A histidine on one of the target's beta strands is the landmark of this site, offering both a ring to pack against and a hydrogen-bond partner among largely hydrophobic neighbours. The target is a GNAT-family acetyltransferase from Planctomycetota, and the binder is a 74-residue helical minibinder. All structures and binding outcomes here are computed predictions, with nothing measured experimentally.

Target: MTDNHAIHIEIIPHTIPWPPQANELFGRDAIRFIPTIPTTHDQSTNLSTEPPLPHLIGFFENNTLIAGLLYLQFNDHAAIHHLIIPPQHRGKGIAGSLLRRAISFAESHNATYLLTTAGFGCHDHINLYTRLGFQSTSDHAPYIMIKTL

Starting binder: RSLIEEFKSEEVEKLQKLLREAMEQAEDPEEAIDALQSIYNQFKDSVKDPAVLYIFWKLLHDFADKIYKKFKKQ

Structure prediction before any mutation:
């Protein structure tokens, strides 16, 4: 009965209310900058006009969301959006745990590529992505990182 | 592998350069974000793969985050 000290990772789809800590963790004034991803007719449906909505892959400690990432899937391409580890939680392997969970989720959902970017000063993320099998496509920041699944 | 080659194209390099220049020239976060959106609009119609288009959007999103942090530092 004292397992509230448990650590776990949980994947929460956009259709379920996210924990209240998600706004603090991912809260950004750039919300209005999130453009609608342009829609095109695809071969399978004329109804694929809406952008994919994210899953929250969250790292929980004692039922509190303390770190996480947003996961998107475009048919067979998946993407990691907003991997956030607050400074006080860095150096504990949390980012690696979240990324491994995202990779496993992408594999089980028929993704053939997992995509992300690394921005200015994201060298720590670049090394981690590389260790997890992502390849950089550019010589200069910002980096585009691709893992073949 | 063609996906990796696509992201190494001169067009992607040009986009990244334009993003950096817009960031350097901007005098406030609204102006910087408007410039980034304009750059995105220039390239969105030339890109057919939704995942490639998403990555362009994510680059803009990441730059917007840096812009806000740069100007919010007061």
């Amino acid at each position: 009965m004292t397992d509230n000290h448990a650590i776990h990772i949980e994947i929460i789809p956009h259709t379920i209310p996210w924990p209240p800590q998600a706004n603090e963790l991912f809260g950004r004034d750039a919300i209005r900058f999130i453009p609608t991803i342009p829609t095109t007719h695809d071969q399978s449906t004329n109804l694929s006009t809406e952008p994919p909505l994210p899953h929250l892959i969250g790292f929980f400690e004692n039922n509190t969301l303390i770190a996480g990432l947003l996961y998107l899937q475009f048919n067979d391409h998946a993407a990691i959006h907003h991997l956030i580890i607050p400074p006080q939680h860095r150096g504990k392997g949390i980012a690696g745990s979240l990324l491994r969970r995202a990779i496993s989720f992408a594999e089980s959902h028929n993704a053939t590529y997992l995509l992300t970017t690394a921005g200015f000063g994201c060298h720590d993320h670049i090394n981690l992505y590389t260790r997890l099998g992502f390849q950089s496509t550019s010589d200069h920041a910002p980096y585009i990182m691709i893992k073949t699944l | 592998r063609s996906l990796i080659e696509e992201f190494k194209s001169e067009e992607v390099e040009k986009l990244q350069k334009l993003l950096r220049e817009a960031m350097e020239q901007a005098e406030d976060p609204e102006e910087a974000i408007d410039a980034l959106q304009s750059i995105y609009n220039q390239f969105k119609d030339s890109v057919k793969d939704p995942a490639v288009l998403y990555i362009f959007w994510k680059l803009l999103h990441d730059f917007a985050d840096k812009i806000y942090k740069k100007f919010k530092k007061q």

Binder helix 4 lies across the strands, with Y54 and W57 meeting that histidine, target H81. Helices 1 and 2 reach the area around target P142, I144 and I146. Each variant is built on the running best and compared with it.

## Variant 1: M23I, K58L, H61Y

Together, M23I, K58L and H61Y are predicted to weaken binding. Binder K58 originally hydrogen-bonds to target T117, which a leucine side chain cannot do, while M23 and H61 make little or no contact. That makes K58L the likeliest cause, but the variant has no reliable placement to check.

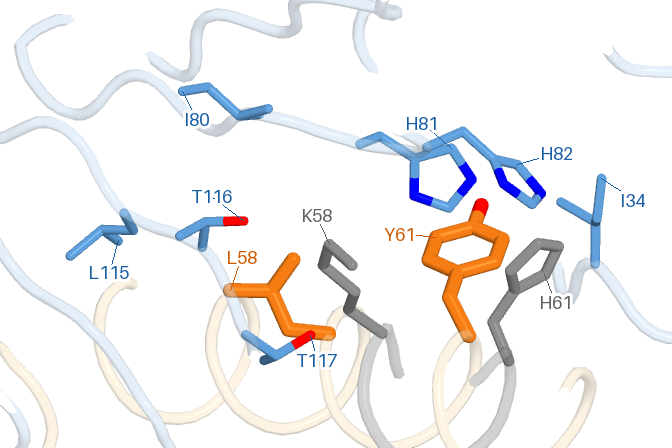
H61Y and K58L, overlaid on the earlier pose near target H81 and T117, with old side chains gray, new ones orange and target residues blue. Dashes in these pictures mark polar contacts in a single prediction; the text follows the consensus of the predictions, so the two can differ.

## Variant 2: F7L

With F7L in helix 1, the modelled interaction gets much stronger. Phenylalanine touches target T137, I144 and I146, whereas leucine keeps only I146. However, binder L3 gains target H77, I4 gains Y113 and Q16 gains I144, so the smaller side chain may let its neighbours settle closer. This becomes the running best.

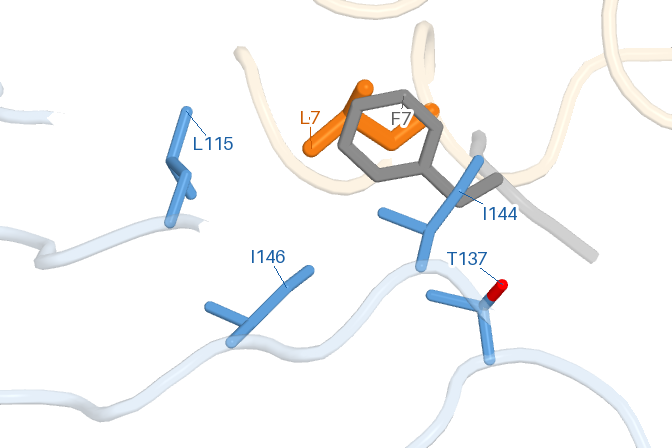
F7L beside target T137, I144 and I146.

## Variant 3: A51Y

A51Y is predicted to weaken binding sharply. The alanine, early in helix 4, sits against target F74 and H77, and with tyrosine the binder no longer docks convincingly. The ring is probably too large for the space.

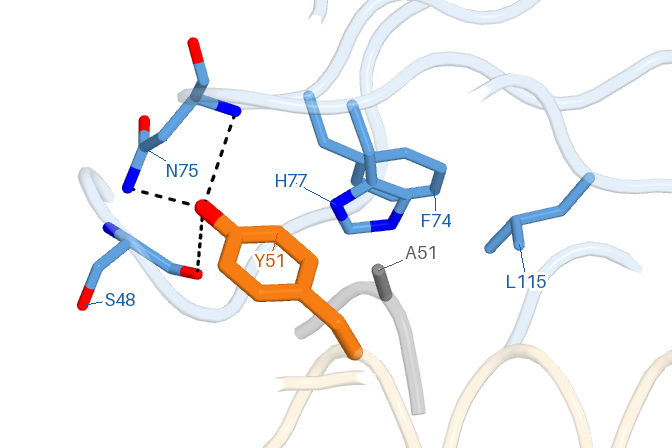
A51Y near target F74 and H77.

## Variant 4: K8L, K44P, K48L

Combining K8L, K44P and K48L makes the modelled interaction far weaker. Of these lysines, only K8 has a steady contact, with target T137, and the new pose is uncertain. Proline could disrupt helix 3, though its effect cannot be separated from the other swaps.

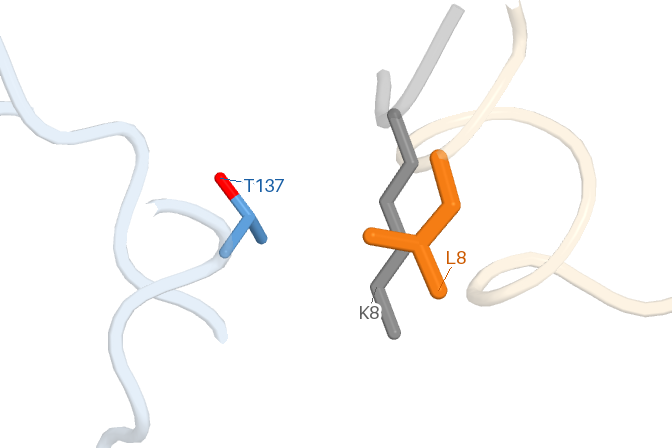
K8L next to target T137.

## Variant 5: R20I

Swapping in R20I greatly weakens predicted binding. Arginine lies against target H140 and hydrogen-bonds to the A141 backbone, while isoleucine touches P142 instead. The binder shifts, and its Q16 and L19 lose packing, suggesting that the long arginine helps seat helix 2 on this loop.

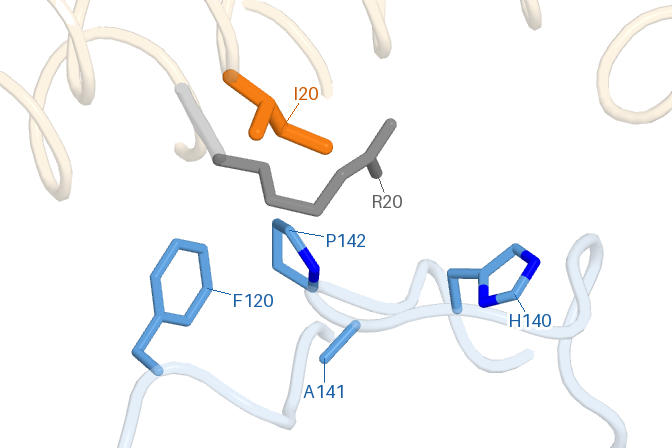
R20I by target H140, A141 and P142.

## Variant 6: L3I, W57V, H61I

With L3I, W57V and H61I, the modelled interaction gets much weaker. Tryptophan covers target F33, I34 and H81, but valine only grazes P35. Binder position 3 also loses target L115, and position 61 loses its faint contacts. Removing the broad ring is plausibly the main cost.

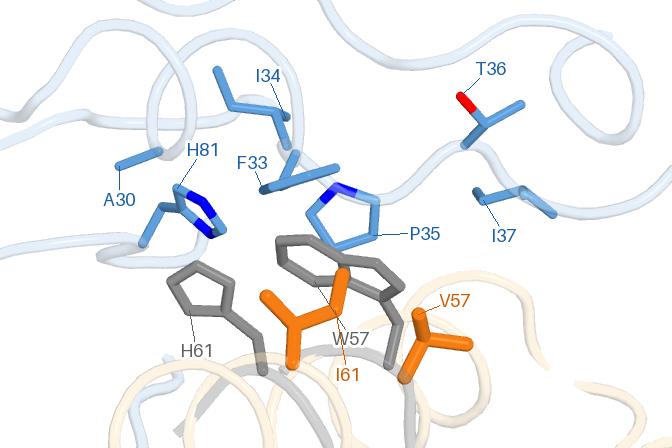
W57V and H61I near target F33, I34 and H81.

## Variant 7: L7Y, V12N, R20K

The set L7Y, V12N and R20K is predicted to weaken binding severely. No trustworthy pose emerges, so any explanation is tentative. Tyrosine restores bulk beside target I146, asparagine puts a polar group near I144, and lysine may not reproduce arginine's fit at H140 and A141.

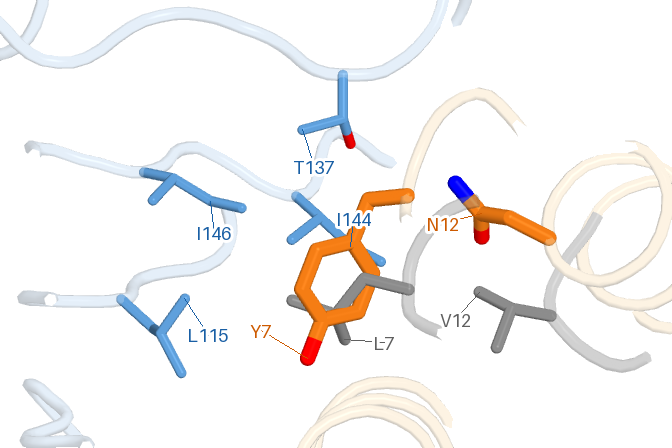
L7Y and V12N near target I144 and I146.

## Variant 8: K44R

K44R leaves predicted binding about the same. Arginine reaches from helix 3 to target P38, where lysine has no steady partner. Binder L53 also gains target I37, but L19 loses F120, so the changes may cancel. The swap is not kept.

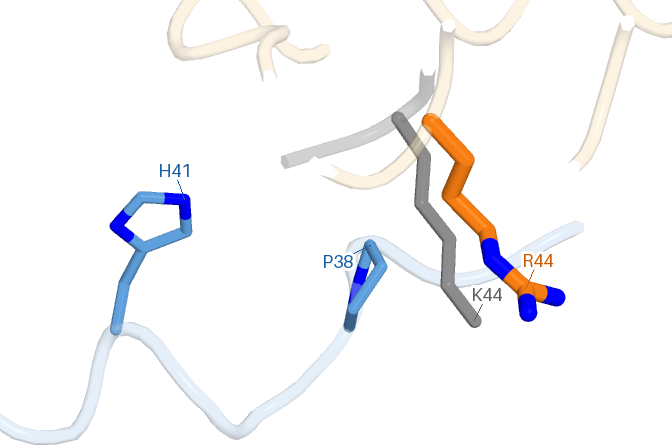
K44R with target P38 and H41.

## Variant 9: R20Y, K48Y, L53R

R20Y, K48Y and L53R give a far weaker modelled interaction. Binder Y20 touches target H140 and A141 without the backbone hydrogen bond, R53 gives up leucine's packing on target P38, and Y48 stays unengaged. The pose moves and helix 2 loses contacts with target F120, echoing R20I and making position 20 a reasonable suspect.

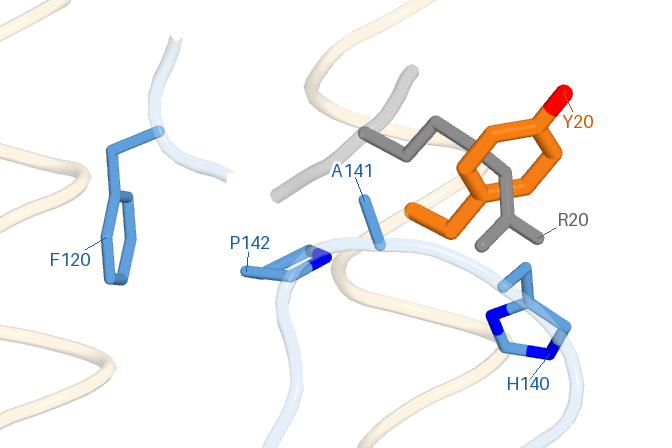
R20Y beside target H140 and A141.

## Variant 10: I4K, H61R, A64Q

Together, I4K, H61R and A64Q are predicted to strengthen binding. Lysine keeps isoleucine's contacts with target Y113 and I146, presumably through its hydrocarbon stem. Neither R61 nor Q64 has a steady partner here, although A64 had touched target F33. The binder shifts, bringing its D62 and F63 onto target P142, but the contacts do not clearly explain the gain. All three swaps enter the running best.

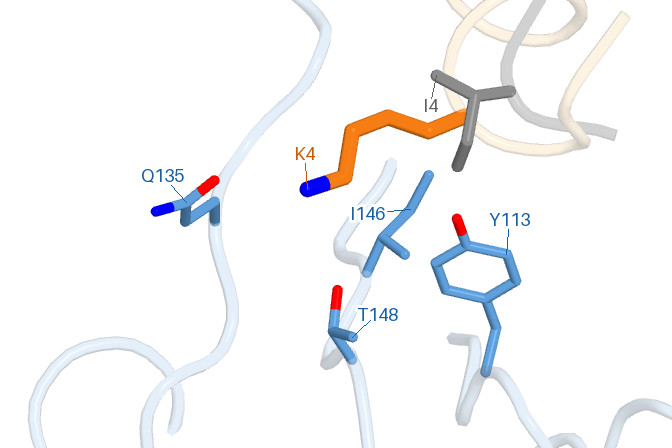
I4K near target Y113 and I146.

## Variant 11: F63Y

After F63Y, the modelled interaction is essentially unchanged, and the swap is dropped. Either ring rests on target F120 and P142. Binder Q16 and R20 lose their hydrogen bonds to the target backbone, which suggests that R20's value involves more than that bond.

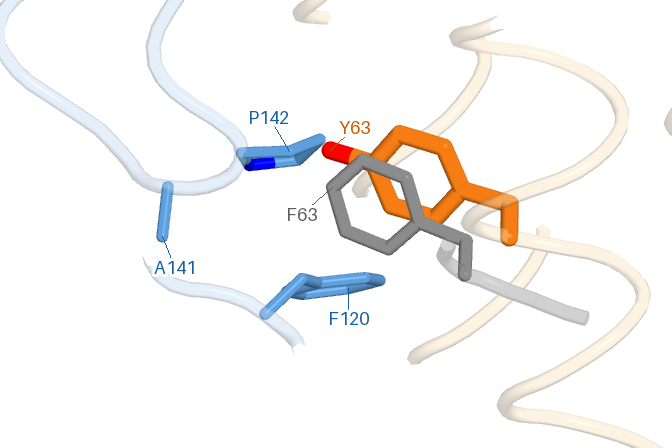
F63Y against target F120 and P142.

## Variant 12: Q16S, W57R, K58Q

Predicted binding falls steeply with Q16S, W57R and K58Q. The original residues hydrogen-bond to the target's P142 backbone, F33 backbone and T117 respectively, and W57 adds broad packing. The variant cannot be placed with confidence, and no single swap can be blamed.

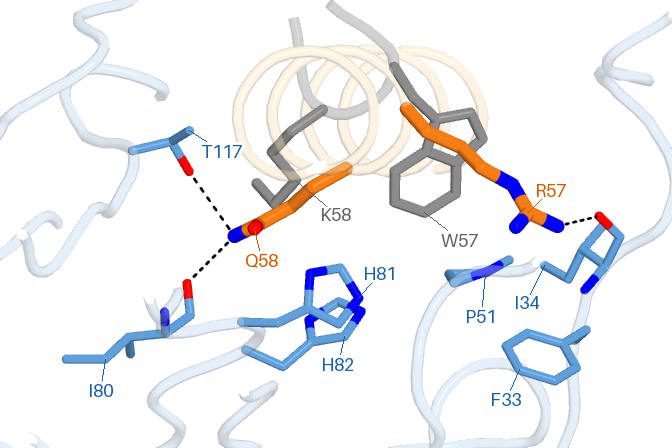
W57R and K58Q near target F33, H81 and T117.

## Variant 13: V12F, A51I, L53K

With V12F, A51I and L53K, the modelled interaction gets stronger. Binder F12 packs against target I144, which valine only brushed, and I51 adds target L115 while keeping F74 and H77. K53 gives up leucine's contacts with target P35 and I37, and the pose shifts. Isoleucine may fill space that tyrosine overcrowds, though its contribution is not isolated. This is the new running best.

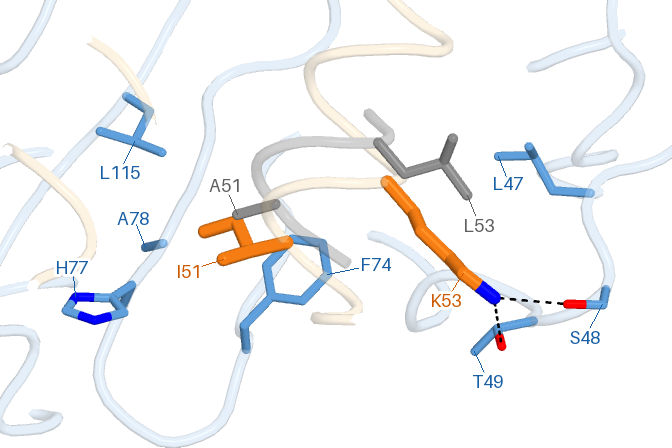
A51I and L53K among target S48, F74, H77 and L115.

## Variant 14: K44R

On this background, K44R is predicted to weaken binding. Neither side chain holds a target contact, so the interface offers no explanation. The same swap was neutral earlier, a reminder that outcomes depend on the surrounding design.

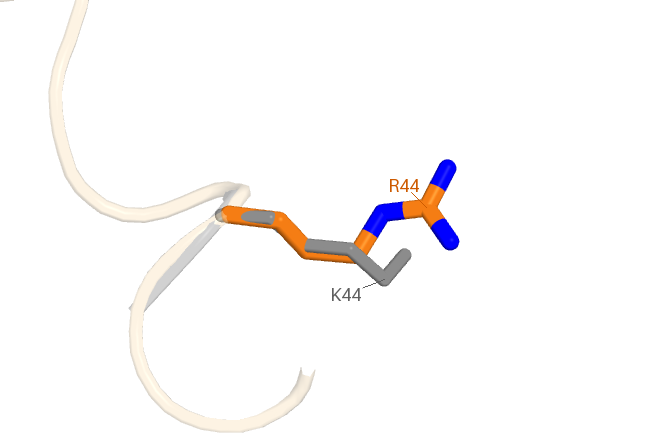
K44R, with no target residue close enough to draw.

## Variant 15: Y54W, F63Y, K69V

Y54W, F63Y and K69V weaken the modelled interaction. Tryptophan keeps the hydrogen bond to target H81 and trades F33 for P51 and L115. Binder Y63 adds target P142, while V69 loses lysine's contact with C122. Binder L7 also comes off target L115 and I146, so a larger ring at 54 might displace helix 1.

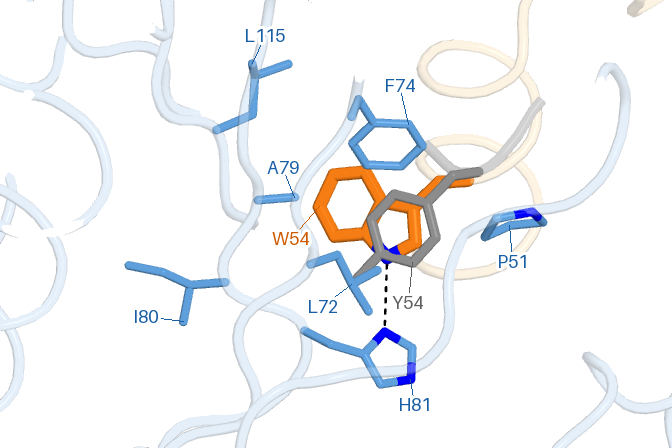
Y54W among target L72, F74, H81 and L115.

## Variant 16: L3F

L3F makes predicted binding weaker. Phenylalanine keeps target H77 and Y113 and adds L115, but binder L7 loses target L115 and I146. The ring seems to gain its contact at a neighbour's expense.

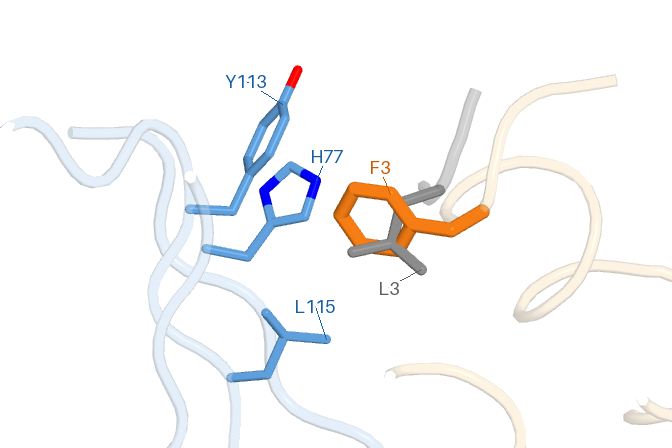
L3F beside target H77, Y113 and L115.

## Variant 17: L59I

L59I is predicted to weaken binding greatly. Isoleucine retains target P142 and I144 but loses T117, and binder Q16 and L7 lose packing too. The two side chains are the same size, so branching next to the backbone probably spoils the fit in the middle of helix 4.

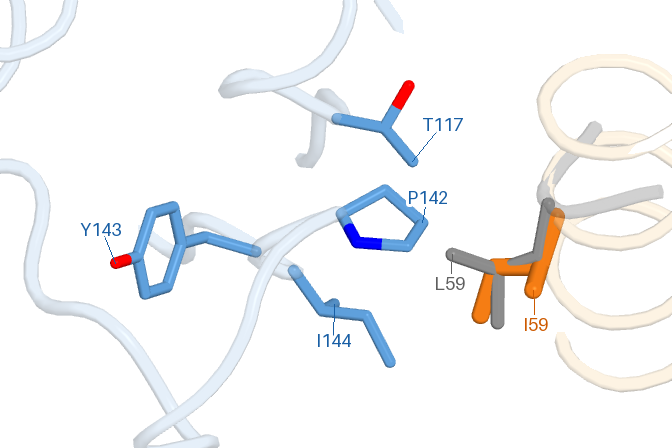
L59I near target T117, P142 and I144.

## What the predictions favor

The overall best is variant 13, carrying I4K, F7L, V12F, A51I, L53K, H61R and A64Q: RSLKEELKSEEFEKLQKLLREAMEQAEDPEEAIDALQSIYNQFKDSVKDPIVKYIFWKLLRDFQDKIYKKFKKQ

Its predicted binding is much stronger than the starting design's, and its interface is modelled with confidence. In this complex, binder R61 forms a salt bridge with target D29 and Q64 touches target P38, although neither contact was steady when those swaps arrived.

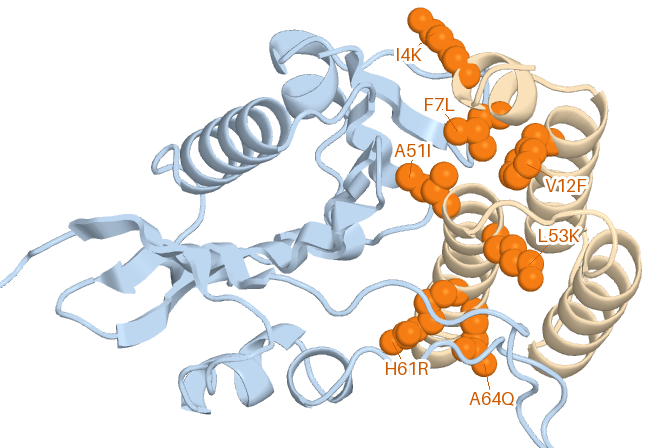
The final complex, with the target pale blue, the binder pale orange and side chains that differ from the start as orange spheres.

The predictions favor a closely fitted helix 4. That means a medium-sized hydrophobic residue at 51 against target F74, H77 and L115, aromatic Y54 and W57 around target H81, and leucine at 59. Binder K58 and D62 supply hydrogen bonds to target T117. Alongside, the models prefer leucines at binder positions 3 and 7, accommodate F12 on target I144, and retain polar Q16 and R20 at the target's H140 to P142 loop. Support for F12, Q16, I51, Y54, W57 and K58 comes from contacts and combined swaps, and for D62 from contacts alone.

The clearest things to avoid, judging by single swaps, are aromatic bulk at binder positions 3, 7 and 51, and isoleucine in place of R20 or L59.